# Tuning a minibinder against a bacterial cofactor biosynthesis protein, one side chain at a time

The target is a bacterial dinitrogenase iron-molybdenum cofactor biosynthesis domain-containing protein: MNKTTIAIPAATTEGLAGPRSDHFGHCPAFVLVEVENKAVTRVTSVVNVAHEAGGCMKPVGILADHKVDVLVVAGIGRGPFQRLMEHGIAVYYADSGQFPDIRSAVEGFIADRLPMFSTGQLCTTGGGACHH

The starting binder has 92 residues: QLFDSSRNEGLYAEKRDGKYYLVTSRGKEQEISESKAENFERMLRHLRENFYENSRLSEEDIYLYLLTLSKKYPGFDIDELYSSLMKALKQQ

Here is the predicted structure of the unmutated complex.
């Protein structure tokens, strides 16, 4: 299989033209973008129905079940970040101002313009798994 | 520049006869897809640039990315991946 599946937290199910969501666990949906030879070959959307149950970890399972290789986010909590990495999902940072829609974030990844997400970018507030 | 053979130390991806391999410092190999090789080389480049050169990534970050590698390439045990990765990061 010679494709990369990229997940991006999305505010809508519009696909490439739609706006991103700033948070992994609270986003309404994920847009899944398949890339081969630096070109988009398929776009699908998955509704994130688990967030209301306080289950920020359920989106990790959703992405793993869809065989996601890469997550591109503006923010994510420590719990989900670690669980994604344990599932073999690499995490990259895309600033929402510089990359406001799904297409711009995907193009940024393909062009290798996105840095790897680091633990220094995680929210360190006390409490549950659904932080920033 | 993907697959630069001048950086083939520790843990690296290699293209041979139209196929792609992930290779460890002990010479163990696993055939991988082109996309996996590209994603690995992107990750390795970021780790090299951001762990030693500008210190944006911590040792904790390196360990978490090791877990990602261990899951993606289950044919290698985690200790061999770790030692191979650290050699690749130190041999600049």
């Amino acid at each position: 299989m010679n494709k990369t599946t990229i997940a991006i937290p999305a505010a809508t199910t519009e696909g490439l033209a739609g706006p991103r969501s700033d948070h992994f666990g609270h986003c309404p949906a994920f847009v899944l973008v398949e890339v081969e030879n630096k070109a988009v070959t398929r776009v699908t959307s998955v509704v994130n129905v688990a967030h209301e149950a306080g289950g920020c970890m359920k989106p990790v399972g959703i992405l793993a079940d869809h065989k996601v290789d890469v997550l591109v986010v503006a923010g994510i909590g420590r719990g989900p970040f670690q669980r994604l990495m344990e599932h073999g999902i690499a995490v990259y940072y895309a600033d929402s101002g510089q990359f406001p829609d799904i297409r711009s974030a995907v193009e940024g990844f393909i062009a290798d313009r996105l840095p790897m997400f680091s633990t220094g970018q995680l929210c360190t507030t006390g409490g549950g798994a659904c932080h920033h | 520049q993907l697959f630069d053979s001048s950086r083939n130390e520790g843990l690296y991806a290699e293209k041979r006869d139209g196929k792609y391999y992930l290779v460890t410092s002990r010479g163990k190999e696993q055939e991988i897809s082109e996309s996996k090789a590209e994603n690995f080389e992107r990750m390795l480049r970021h780790l090299r640039e951001n762990f030693y050169e500008n210190s944006r990534l911590s040792e904790e970050d390196i360990y978490l990315y090791l877990l990602t590698l261990s899951k993606k390439y289950p044919g290698f045990d985690i200790d061999e991946l770790y030692s191979s990765l650290m050699k690749a990061l130190k041999q600049q």

Two binder helices lie across the site. The first runs from the target's N-terminus past Y92 and F109 to D112 and M116. The second covers the target's loop from M116 to T119, the helix bearing F81 and M85, and the turn at G88.

Every structure and effect here comes from computer prediction, with nothing measured. Each trial makes one change to the current lead, which at first is the starting design.

## Trial 1: D to N at position 61

The D to N variant, set against the current lead, is predicted to be a far weaker binder. D61, on the second helix, rests against the target's S118 and T119 and hydrogen bonds to T119's side chain and backbone. N61 bonds instead to the target's F117 backbone, in a different pose. Swapping a charged acceptor oxygen for a donor group likely spoils the pairing with T119.

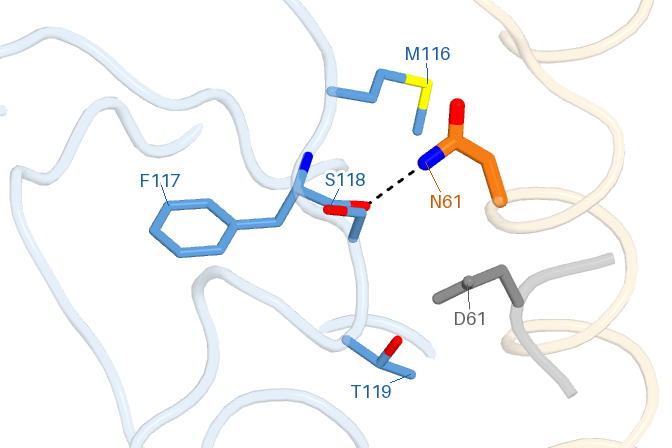
D to N at position 61 near the target's F117, S118 and T119, with the old side chain gray, the new one orange and target residues blue. In every panel, a dashed line is a polar contact in that particular model; a bond that most other predictions lack is treated as absent in the text.

## Trial 2: Y to P at position 65

The binder with Y to P is expected to underperform the current lead badly. Y65 lies against the target's M85 and M116 and hydrogen bonds to the backbone at V91 and F117. With proline, no reliable complex emerges. Losing both ring and hydroxyl probably hurts, and proline may also kink the second helix.

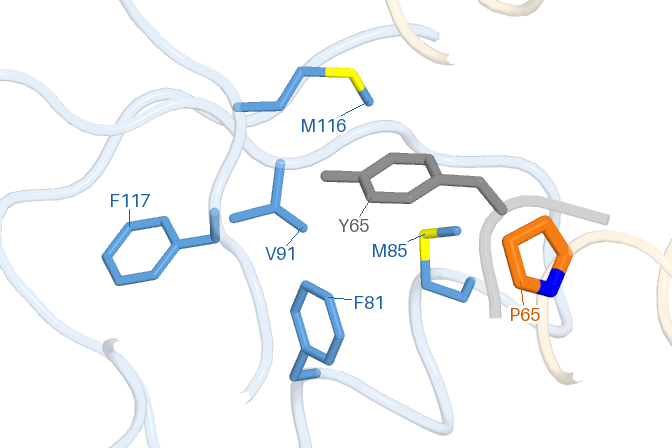
Y to P at position 65, with the target's M85, V91, M116 and F117.

## Trial 3: R to H at position 42

The modelled complex with the R to H variant holds together much less tightly than the current lead's. From the first helix, R42 lies along the target's Y92 and F109, bonds to the F109 backbone and forms a salt bridge with D112. The variant's placement is uncertain. Histidine, shorter and mostly neutral, seems unable to cover those jobs.

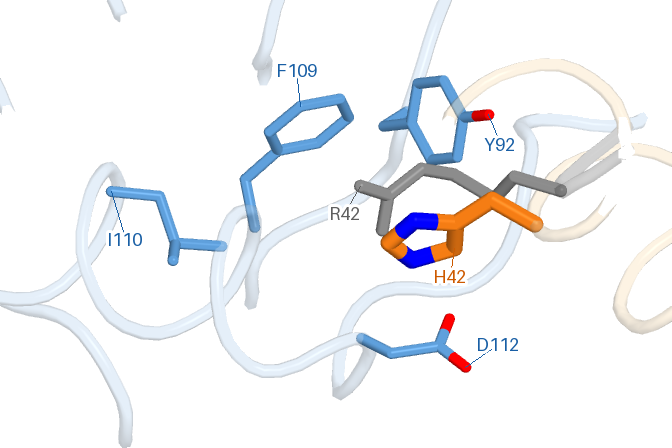
R to H at position 42, with the target's Y92, F109 and D112.

## Trial 4: K to R at position 71

Honestly, the K to R mutant looks like a step backward in the prediction. K71, on the second helix, leans on the target's E86, H87 and G88. Arginine keeps the charge but loses touch with E86, so its broad, flat tip may fit this turn less well.

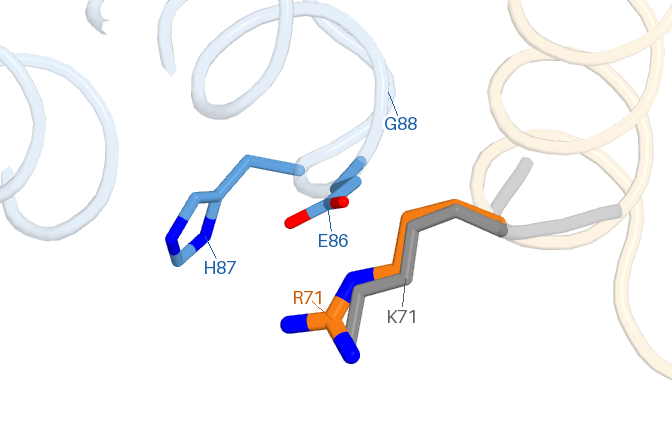
K to R at position 71, with the target's E86, H87 and G88.

## Trial 5: L to G at position 64

Relative to the current lead, L to G is predicted to bind far worse. L64 nestles against F81, Q82 and M85 on the target's helix, and the glycine variant has no dependable binding position. Removing the side chain probably uncovers this greasy patch and loosens the binder's own helix.

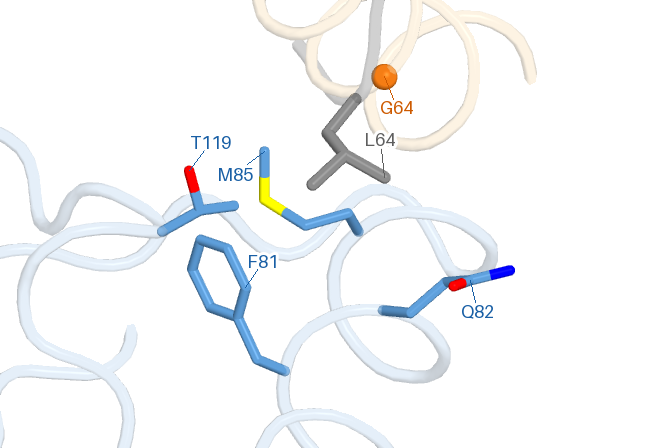
L to G at position 64, laid onto the earlier design's pose, with the target's F81, Q82 and M85.

## Trial 6: N to Q at position 39

The N to Q variant, set against the current lead, is a stronger binder by prediction and becomes the new lead. Both amides hydrogen bond from the first helix to the target's T4. Elsewhere, the binder's K72 trades its salt bridge with the target's D69 for bonds to the D69 and G88 backbone, and the binder's H46 loses its bond to the target's D112. The longer side chain may let the helices settle differently, but the contacts offer no clear explanation.

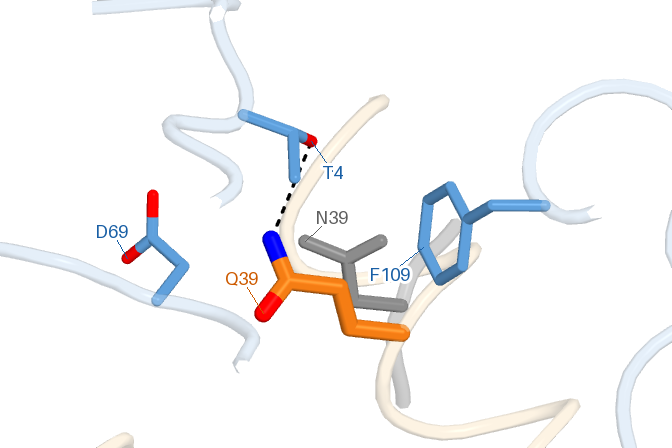
N to Q at position 39, with the target's T4, D69 and F109.

## Trial 7: N to L at position 50

The binder with N to L roughly matches the current lead in predicted strength, so N50 stays. This first-helix asparagine has no consistent contact with the target, and leucine only grazes the target's F117 and S118. The added hydrophobic surface apparently finds little to bury itself against.

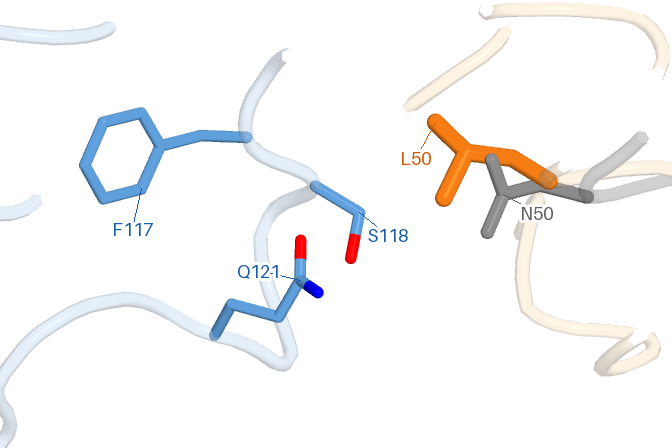
N to L at position 50, with the target's F117, S118 and Q121.

## Trial 8: L to F at position 64

The complex with the L to F variant is predicted to be less tight than the current lead's. Phenylalanine keeps leucine's contacts with the target's F81, Q82 and M85 and also reaches T119, while the binder's S33 loses its bond to the target's M1 backbone. Taken with glycine, this suggests a spot that needs filling but suits leucine's size and shape better than a rigid ring.

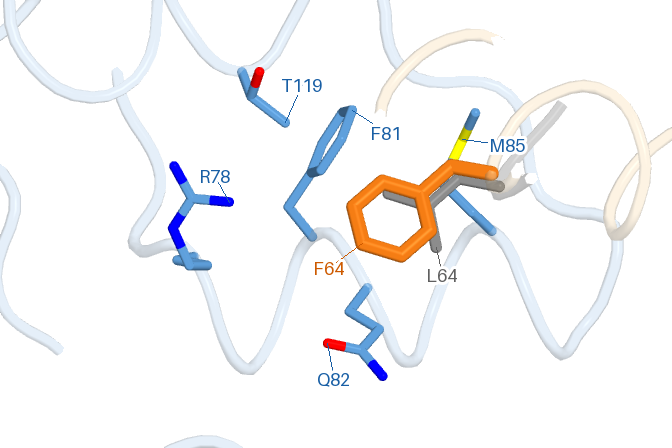
L to F at position 64, with the target's F81, Q82, M85 and T119.

## Trial 9: K to H at position 72

Honestly, the K to H mutant looks like a big step backward as modelled. K72, on the second helix, hydrogen bonds to the target's backbone at D69 and G88. Histidine stays against G88 and keeps that bond, but the D69 bond goes, as does the binder's S33 bond to the target's M1. Lysine's reach and positive charge probably matter beside the acidic D69.

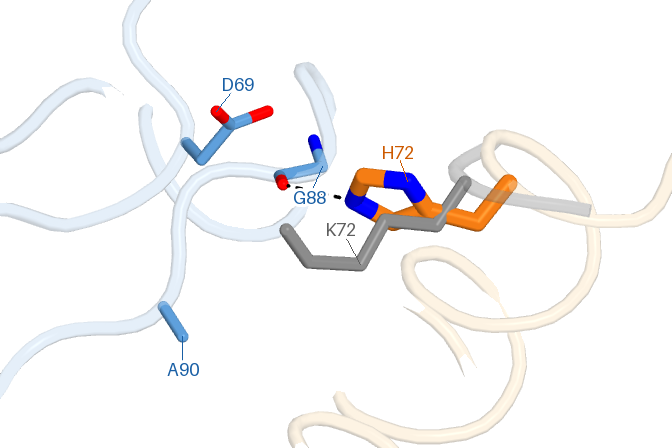
K to H at position 72, with the target's D69, G88 and A90.

## Trial 10: N to F at position 50

Relative to the current lead, N to F is expected to bind much worse. Although N50 has no lasting target contact to lose, the variant cannot be placed with confidence. Since leucine is tolerated, the larger ring may crowd the target's nearby loop, though no contacts confirm this.

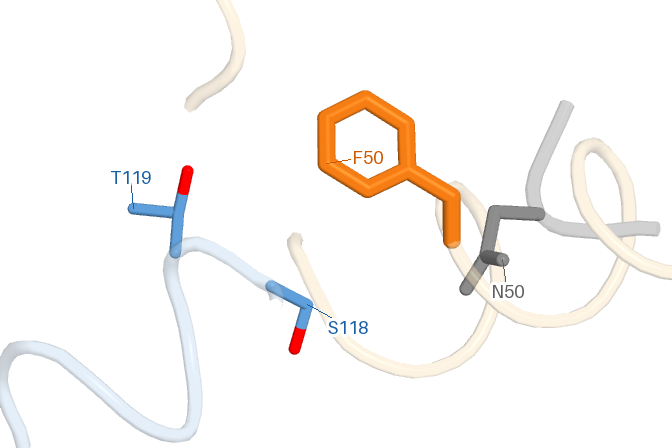
N to F at position 50, with the target's S118 and T119.

## Trial 11: E to L at position 34

The E to L variant, set against the current lead, is predicted to be an equivalent binder, and the lead stands. E34, at the start of the first helix, hydrogen bonds to the target's N2 through its own backbone. Leucine does the same, which likely explains why losing the charge matters so little.

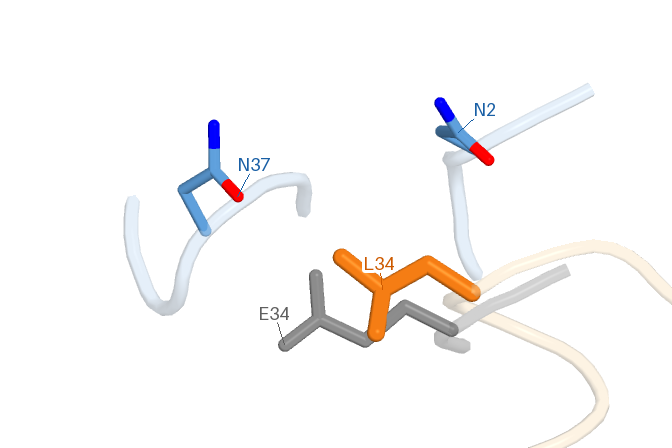
E to L at position 34, with the target's N2 and N37.

## Trial 12: E to S at position 34

The binder with E to S is expected to match the current lead, which keeps E34. Serine preserves the backbone bond to the target's N2 and adds a side-chain bond to it. At an interface edge, such a bond may merely replace one to water.

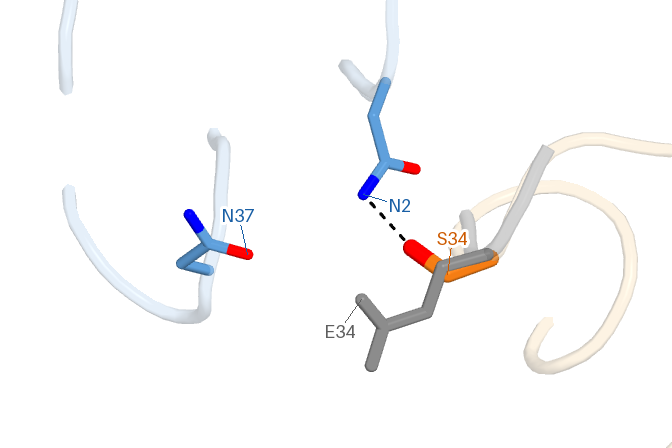
E to S at position 34, with the target's N2 and N37.

## Trial 13: M to V at position 43

The computed complex with the M to V variant is far less tight than the current lead's. Both side chains touch the target's M116 from the first helix, but contacts shift elsewhere. Among the gains, the binder's Y65 meets the target's A90. Meanwhile, the binder's L64 leaves the target's Q82, and its K71 leaves the target's H87 and G88. Short, branched valine may change how the helices sit.

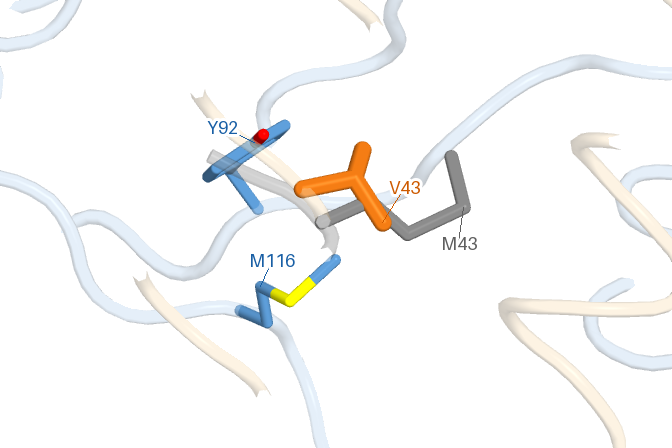
M to V at position 43, with the target's Y92 and M116.

## Trial 14: N to E at position 50

Honestly, the N to E mutant looks like a major setback in predicted binding. It yields no trustworthy arrangement on the target, and N50's lack of contacts leaves the cause unclear. Neutral asparagine and leucine both work here, so a charge near the target's loop may be unwelcome, much as a bulky ring seems to be.

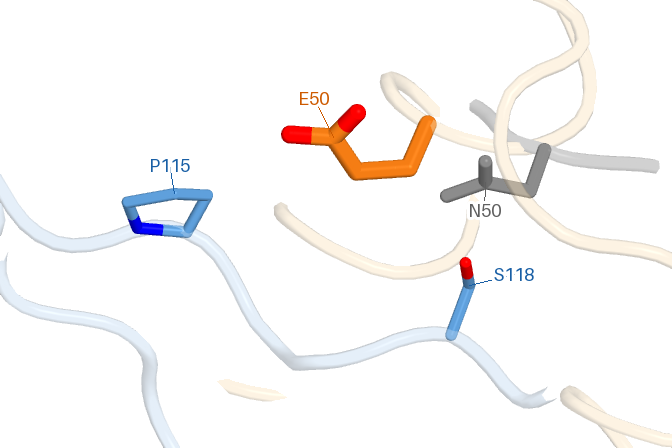
N to E at position 50, with the target's P115 and S118.

## Trial 15: Q to H at position 39

Relative to the current lead, Q to H is predicted to bind far worse. Q39 hydrogen bonds to the target's T4, whereas histidine turns to the target's Y92, resting against it and bonding to it. Among other shifts, the binder's E34 loses its backbone bond to the target's N2, and the binder's K72 returns to its salt bridge with the target's D69. Both amides reach T4 and fare better, suggesting that Y92 is a poor substitute.

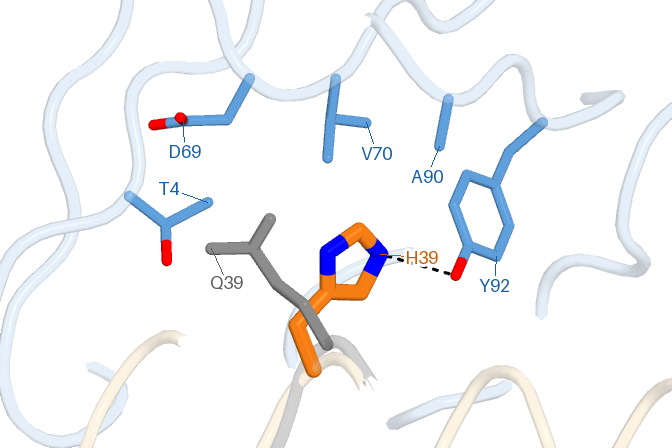
Q to H at position 39, with the target's T4, D69 and Y92.

## Trial 16: R to V at position 42

The R to V variant, set against the current lead, is computed to be a much weaker binder. R42 holds the target's F109 and D112, and with valine the model finds no convincing complex. Valine can offer neither the backbone hydrogen bond nor the salt bridge. As with histidine, length and charge seem to be what is missing.

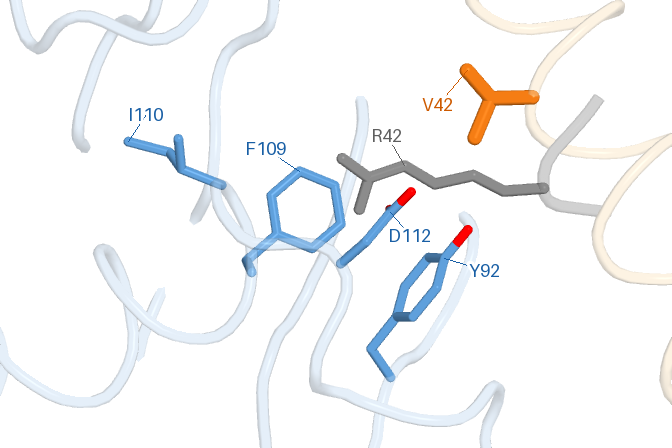
R to V at position 42, with the target's Y92, F109 and D112.

## Trial 17: M to S at position 43

The binder with M to S falls far short of the current lead in predicted affinity. Where methionine sits against the target's M116, serine just brushes it and Y92. The binder's Y65 also loses its hold on the target's M85, M116 and F117 backbone, and new contacts from the binder's E34 and H46 do not compensate. Together with valine, this suggests that methionine's long, nonpolar side chain helps seat the second helix.

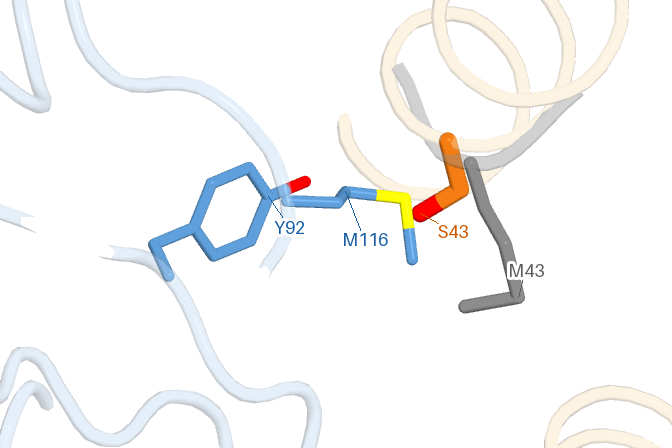
M to S at position 43, with the target's Y92 and M116.

## Trial 18: T to Y at position 68

The complex with the T to Y variant is predicted to be tighter than the current lead's, and this design takes over. T68, on the second helix, touches the target's M85 and G88 and bonds to the M85 backbone. Tyrosine gives up that bond but spreads across the target's M85, G88, I89 and A90. Elsewhere, the binder's K72 regains its salt bridge, while its L64 slips off the target's M85 and its S33 lets go of the target's M1. The ring's wider nonpolar coverage probably outweighs the losses.

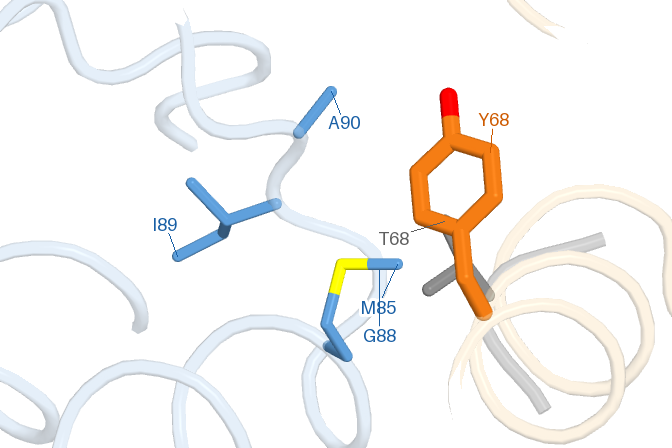
T to Y at position 68, with the target's M85, G88, I89 and A90.

## Trial 19: R to K at position 45

Honestly, the R to K mutant looks like a wash in the prediction, so R45 remains. From the first helix, R45 forms a salt bridge with the target's D112, which lysine scarcely reaches. The bridge may be dispensable because the binder's R42 already pairs with D112 and lysine keeps a positive charge nearby.

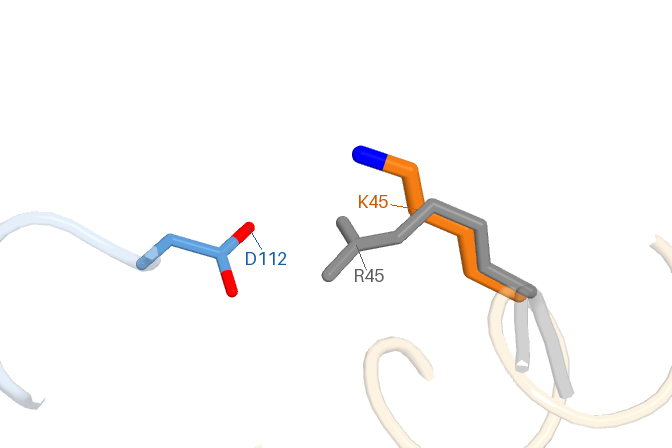
R to K at position 45, with the target's D112.

## The final design

The best design carries N to Q at position 39 and T to Y at position 68. It is predicted to bind far better than the start, with a confidently modelled interface.

Its sequence is: QLFDSSRNEGLYAEKRDGKYYLVTSRGKEQEISESKAEQFERMLRHLRENFYENSRLSEEDIYLYLLYLSKKYPGFDIDELYSSLMKALKQQ

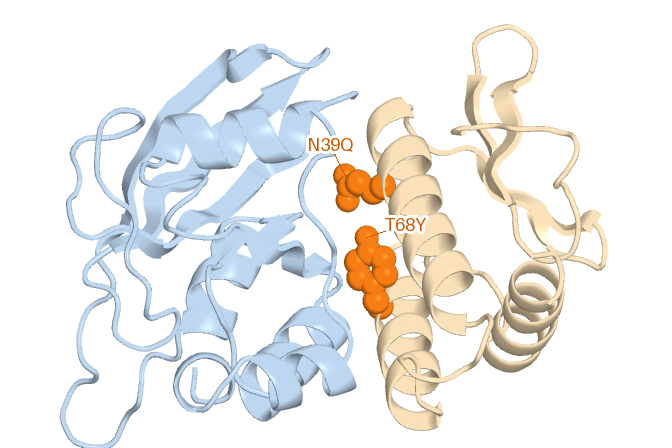
The final complex, with the target pale blue, the binder pale orange and the side chains that differ from the start as orange spheres.

## What this target wants

The predictions favor a nonpolar center over the target's F81, M85 and M116. On the binder, that means long, flexible methionine at 43, medium-sized leucine at 64 and tyrosine at 65. Another tyrosine at 68 extends the coverage to the target's I89 and A90.

Around that center, they favor specific polar partners: arginine at 42 for the target's F109 backbone and D112, aspartate at 61 for its T119, and lysines at 71 and 72 for the surface around its G88 and D69. Glutamine is the best residue tried at 39, although it makes no steady contact in the final model. Position 34 is forgiving, and 45 accepts lysine or arginine.

The modelled results argue against shortening 42 or 43, neutralizing 61, putting proline at 65, and either emptying or enlarging 64. Histidine does poorly at 39, 42 and 72, and even arginine at 71 carries a cost. At 50, they favor a modest, neutral side chain over phenylalanine or glutamate, even though the asparagine there makes no steady contact.